# Side-chain edits in a minibinder against Rpo6

The target was Rpo6, a subunit of the DNA-directed RNA polymerase of Thermoprotei archaea. Its site was a largely helical surface, with small and nonpolar side chains in the middle and charged ones around the edges.

Target sequence: MAPIYKLRSKKLTRYEYARAVAARALQLALGAPPLIDIEELGLRDPVEIAREEVRRGVVPIIIRRRYASGEEELIPLSEAIIEQN

Starting minibinder, 92 residues: SNYNVRIKPLDDNPEVTKIMYILLKTAQKMLEEEGRELKISSATAEQTGPGEYTLTLTASNADDFSEEELSEFFGAEVTIEGNKVIVKVRLD

In silico complex, binder last:
């Protein structure tokens, strides 16, 4: 039985959120400039910077969500609902 | 044992170490936000194919989790074999 929570929500799943953070952290580790003021925030670790950037929805990435039907949904991070916990 | 966690790359590619550090750190932060912990005593990492990377953890409390649950925390495919947690990710 397919989970009922697959109603077309823009809320990121935990899996999608973890993937977004990891993907951005890798970009930062490879030299991409931060999109937030890391000096003001006291952040230096790429994973911590990425978590804050994703939480703020400022990373220009698109989440690709694939349903069991094979249908795909593209969710720009700026339009996603980010779970705080 | 819980004395420390060491990530050991099984090849000379420093990118493997960086990728696996990022995956492990991300999952640890996700777990902490839920008030949970994966009690890891060791970790190894290797490239297991073109664009494929595998992190192998030894965790004393691995049986407190399901593969699906840990997959959500890592954002990657997870297999649990006894006290081993095997995390596979493709980056291409």
């Amino acid at each position: 039985m397919a989970p009922i929570y697959k109603l077309r929500s823009k809320k990121l799943t935990r899996y999608e959120y973890a993937r977004a953070v990891a993907a951005r952290a890798l970009q930062l580790a490879l030299g991409a400039p931060p999109l937030i003021d890391i000096e003001e925030l006291g952040l230096r670790d790429p994973v911590e910077i990425a978590r804050e950037e994703v939480r703020r929805g400022v990373v220009p990435i698109i989440i690709r969500r694939r349903y069991a039907s094979g249908e795909e949904e593209l969710i720009p991070l700026s339009e996603a609902i980010i779970e705080q916990n | 044992s819980n004395y420390n966690v060491r990530i050991k790359p099984l090849d000379d590619n420093p990118e493997v170490t960086k990728i696996m550090y990022i995956l492990l750190k991300t999952a640890q932060k996700m777990l902490e936000e839920e008030g949970r912990e994966l009690k890891i005593s060791s970790a190894t990492a290797e490239q297991t194919g073109p664009g494929e990377y595998t992190l192998t953890l030894t965790a004393s409390n691995a049986d407190d989790f399901s593969e699906e649950e840990l997959s959500e925390f890592f954002g990657a495919e997870v297999t649990i074999e006894g006290n081993k947690v095997i995390v596979k990710v493709r980056l291409d």

All structures and outcomes described here were computed with a structural model and remain unverified by experiment. Each variant was built on, and compared with, the best design so far, called the current lead. Edits always refer to the binder.

## Helix 1 and outlying positions

With I22L and S71K both present, the binder's hold on the target was predicted to loosen greatly. In the starting design, I22 of binder helix 1 rested against target A22, A25 and L26, while S71 of helix 2 only grazed target Y15. The variant could not be docked reliably, so its contacts were unknown, and the loss could not be assigned to either edit.

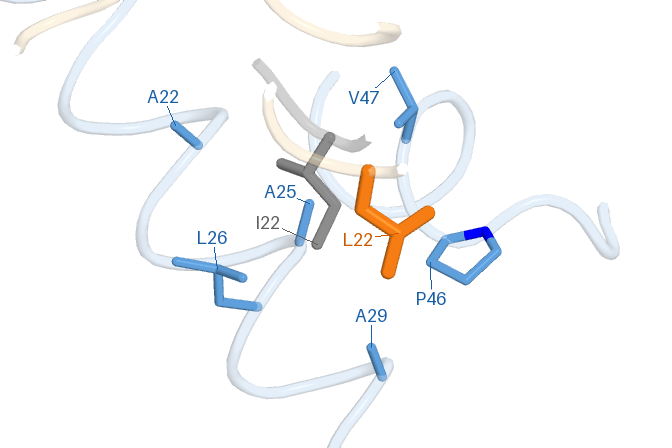
The I22L edit near target A22, A25, L26 and V47, with the old side chain in gray, the new one in orange and target residues in blue. Each close-up shows one of several predicted models, with close polar atoms joined by dashes; only those that persist from model to model count as bonds in the text.

When D92N was engineered into the binder, the modelled partnership was about as tight as before. Neither side chain at this C-terminal position made steady contact with the target, which probably explained why removing the charge mattered so little. The starting design remained the current lead.

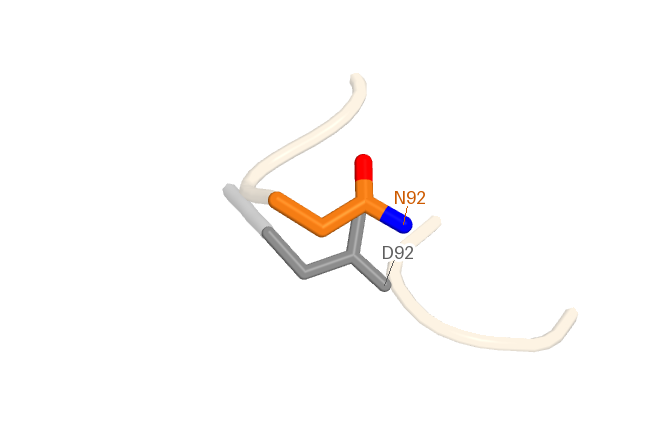
The D92N edit, with no target residue close enough to be drawn.

Introducing K25Q left the predicted affinity essentially unchanged. Binder K25 had formed a salt bridge with target D45 and leaned on target V47, and glutamine kept only the latter contact. The salt bridge therefore appeared dispensable, as exposed ion pairs often are. The edit was not kept.

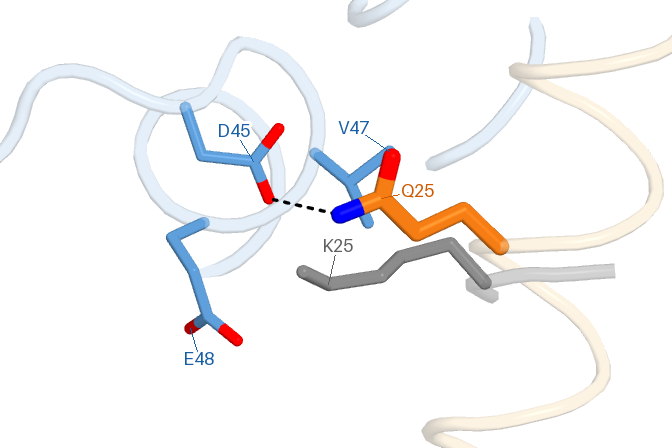
The K25Q edit beside target D45, V47 and E48.

As for I22G, the binder was expected to bind far worse. No dependable placement on the target emerged. Glycine removed the side chain that had covered target A22, A25 and L26, and it also tends to destabilize helices, so either effect could have contributed.

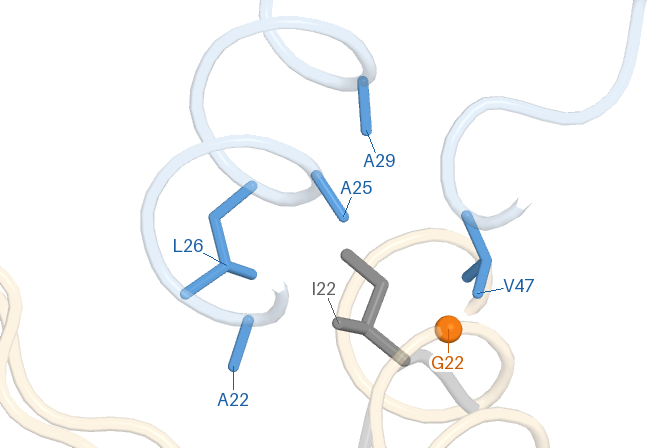
The I22G edit opposite target A22, A25, L26, A29 and V47.

With T26V in place, the computed hold tightened greatly. The threonine in helix 1 had lain against target A18 and V21, whereas valine met target A18 and A22. Valine has nearly the same shape but carries a methyl in place of the hydroxyl, which probably spared the cost of burying a polar group on a nonpolar patch. Binder K18, M30 and V89 also gained contacts with target L30, R14 and R19, respectively, although M30 left target A18. This variant became the current lead.

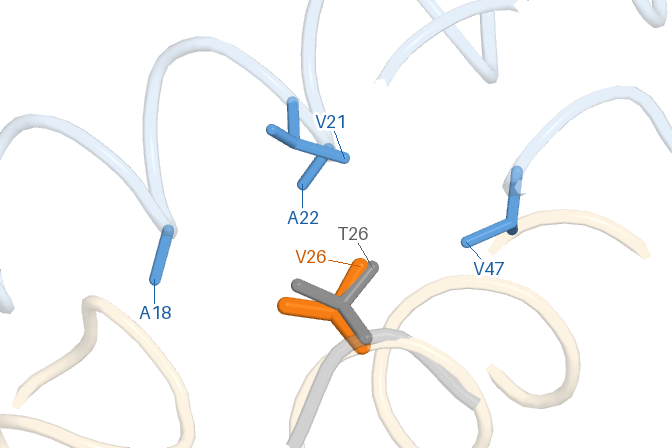
The T26V edit among target A18, V21, A22 and V47.

## The margins of the contact surface

Engineering in E33Y and F73Y together gave the target a predicted looser partner. Tyrosine at binder position 33 still touched target N85 but could not keep the glutamate's salt bridge to target R51. Position 73 only brushed target R14 and A18 with either ring. Elsewhere, binder K18 left target A29, and binder Y21 lost a hydrogen bond to target D45. The missing salt bridge was a plausible cause, but neither edit was tested alone, and both were dropped.

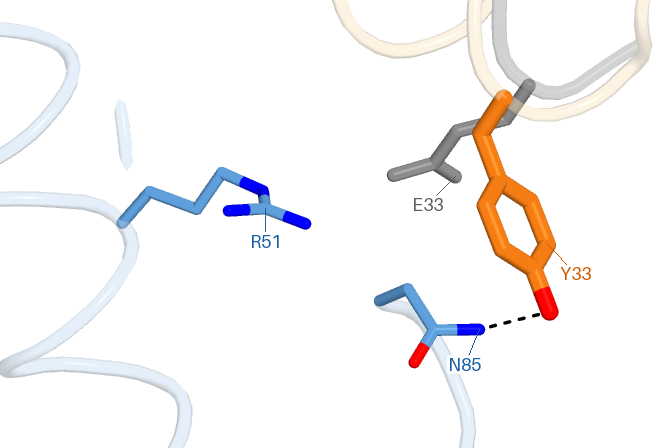
The E33Y edit next to target R51 and N85.

Introducing A76V sharply decreased the predicted affinity. This loop alanine had made marginal contact with target Y15, and valine added only an equally faint one with target R19. Meanwhile, binder Y21, I22 and V89 lost their contacts with target D45, A22 and R19, respectively. Those distant losses suggested that extra bulk in the loop had shifted the binder on its site.

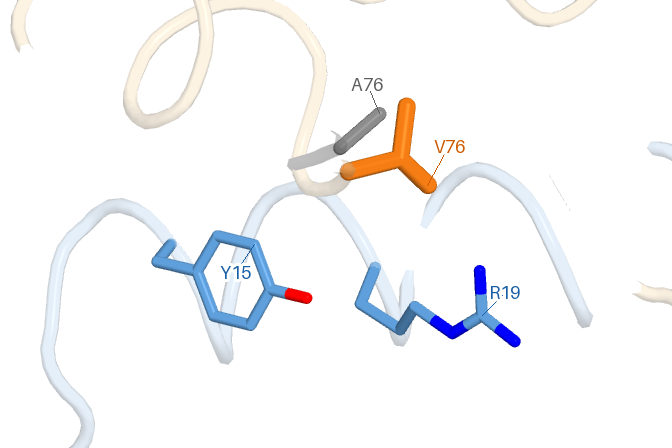
The A76V edit near target Y15 and R19.

As for K18L, the binder ended up binding better in the model. The lysine, near the start of helix 1, had lain across target A29 and L30, while leucine settled against target L26 and A29. An uncharged aliphatic side chain probably suited this hydrophobic patch better than one ending in an amine. The edit joined T26V in the current lead.

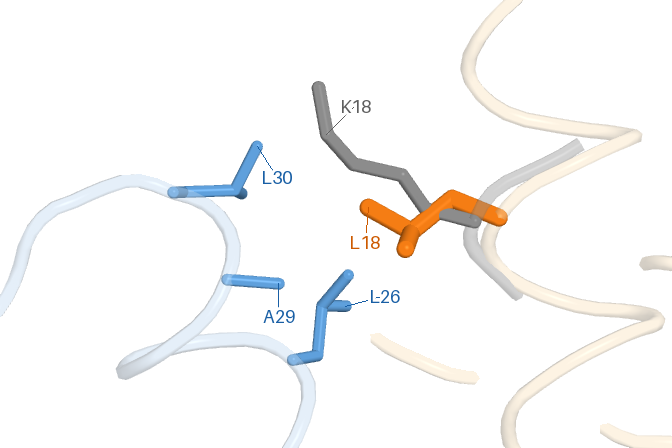
The K18L edit facing target L26, A29 and L30.

Once F74L was present, the hold was predicted to loosen greatly. Both side chains at this helix 2 position only skimmed target A18. Binder I22, however, lost target L26 and V47, and binder K25 paired with target D45 as the Y21 hydrogen bond disappeared. The phenyl ring may have supported helix 1 from within the binder.

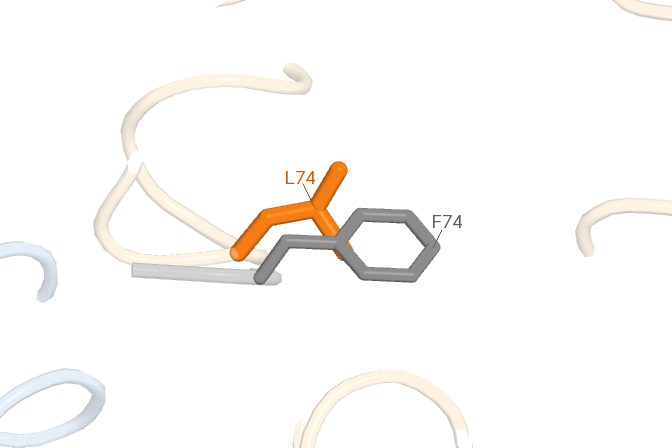
The F74L edit, with no target residue near enough to be shown.

With M20A engineered in, the binder was computed to be a tighter partner. Neither methionine nor alanine at this helix 1 position touched the target steadily, although binder V26 gained a contact with target V21. The contacts did not fully explain the gain, which may have reflected alanine's preference for helices or a change in internal packing. M20A was carried into the current lead.

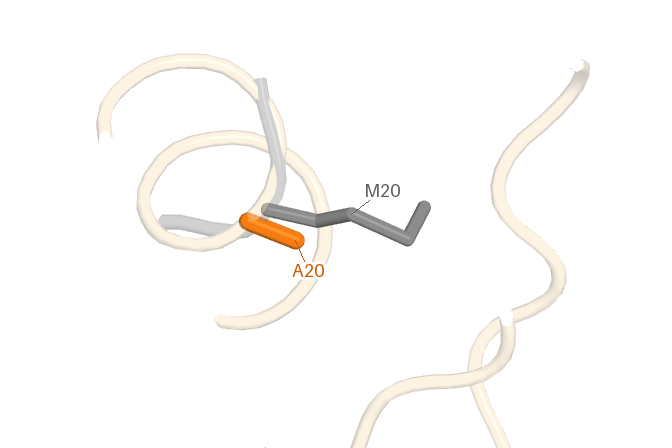
The M20A edit, with no target residue within drawing range.

## The face of helix 1 and its supporting residues

Introducing V26L decreased the predicted affinity. Valine had fitted against target A18, V21 and A22, and leucine kept the first two but lost A22. Together with the threonine result, this suggested that the position needed a compact shape as well as nonpolar character. Valine was retained.

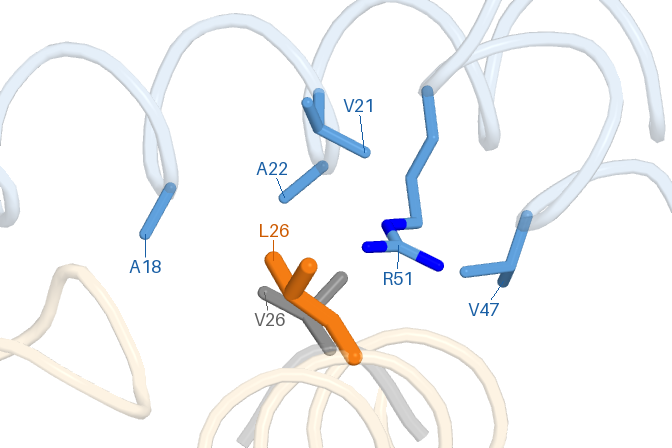
The V26L edit among target A18, V21, A22, V47 and R51.

As for A76L, modelled binding was far worse. Like valine, leucine made only glancing contact with target Y15 and R19. The hydrogen bond from binder Y21 to target D45 again disappeared, and binder I22 lost target A22 and V47, while binder V26 picked up V47. Both larger residues thus rearranged helix 1 contacts in similar ways, consistent with limited room at position 76.

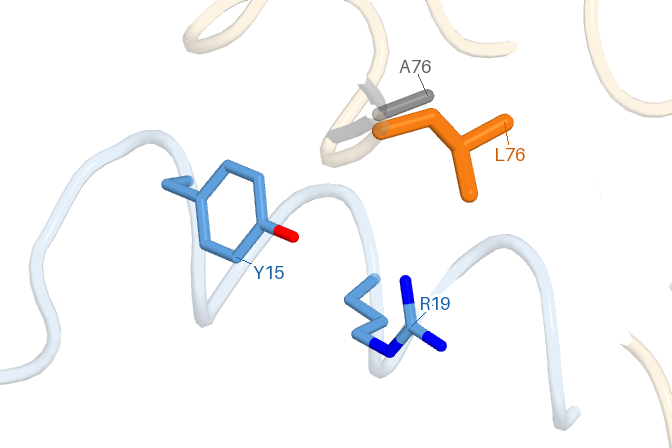
The A76L edit near target Y15 and R19.

With I22M present, the predicted hold loosened. Isoleucine in the current lead spanned target A22, A25, L26 and V47, but methionine reached only A25 and L26. Binder Y21 and M30 also lost their contacts with target D45 and R14, respectively. The flexible, unbranched chain apparently filled this surface less well than isoleucine, which was kept.

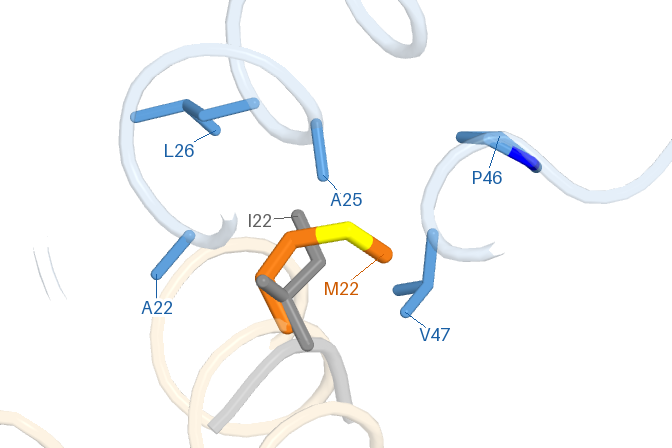
The I22M edit opposite target A22, A25, L26, P46 and V47.

When L18F and E33D were engineered in together, the target was predicted to find the binder a looser partner. Phenylalanine touched target L26, A29 and L30, just as leucine did in the current lead, and aspartate preserved the salt bridge to target R51. The contacts therefore did not explain the decline. The bulkier ring or the shorter acid could have been responsible, and neither was kept.

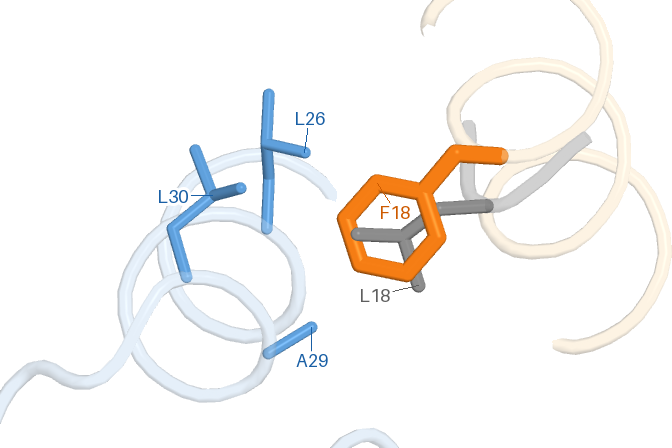
The L18F edit facing target L26, A29 and L30.

Introducing K29H with R90D increased the predicted affinity. Binder K29 had formed a salt bridge with target E48, but its positive charge also lay close to target R51. Histidine, mostly uncharged at neutral pH, hydrogen-bonded to E48 and still rested against R51. Position 90, on strand 4, kept its backbone hydrogen bond to target R19, and binder E33 gained one to the backbone of target N85. Both edits removed positive charge near target arginines, which may have eased repulsion, although their shares could not be separated. The pair entered the current lead.

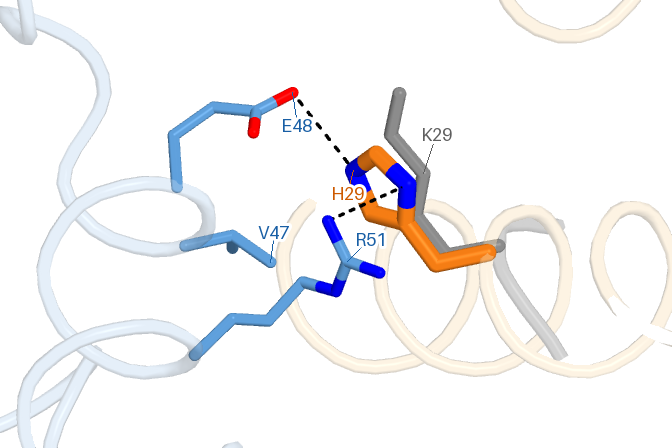
The K29H edit beside target V47, E48 and R51.

As for F74I, the binder was expected to bind worse. Isoleucine, like phenylalanine, hardly reached target A18. Binder K25 gained a salt bridge to target D45, but binder E33 lost its contacts with target N85. The penalty was smaller than with leucine, yet both results suggested an indirect, structural role for the ring, and F74 was retained.

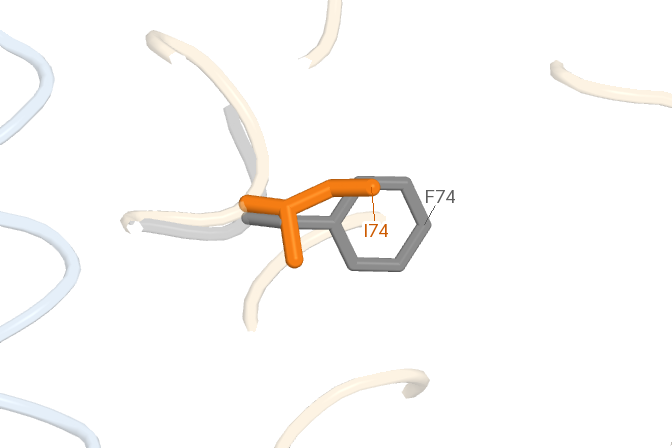
The F74I edit, with no target residue close enough to be drawn.

## The assembled interface

The best design carried K18L, M20A, T26V, K29H and R90D. It was predicted to bind far better than the starting design, with a confidently modelled interface.

Final sequence: SNYNVRIKPLDDNPEVTLIAYILLKVAQHMLEEEGRELKISSATAEQTGPGEYTLTLTASNADDFSEEELSEFFGAEVTIEGNKVIVKVDLD

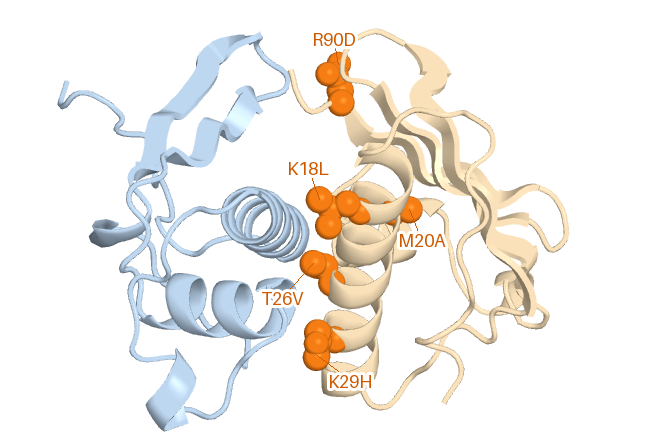
The final complex, with the target in pale blue, the binder in pale orange and side chains that differ from the start as orange spheres.

The predictions favored an aliphatic stripe along binder helix 1: L18 against target L26 and A29, I22 across target A22, A25, L26 and V47, and V26 against target A18, V21 and A22. Binder K25 and M30 extended the packing to target V47 and Y17, respectively, and alanine was preferred at the noncontacting position 20.

Around this stripe, the favored design placed acids opposite target arginines, with binder E33 meeting R51 and binder E34 and E72 meeting R14. Hydrogen bonds linked binder Y21, H29 and the D90 backbone to target D45, E48 and R19, respectively. The benefit of H29 and D90 was seen only as a pair.

The predictions argued against lysine at binder position 18, glycine or methionine at 22, and threonine or leucine at 26. They also disfavored replacing F74 with a branched aliphatic residue or enlarging A76, even though both positions made little direct contact with the target.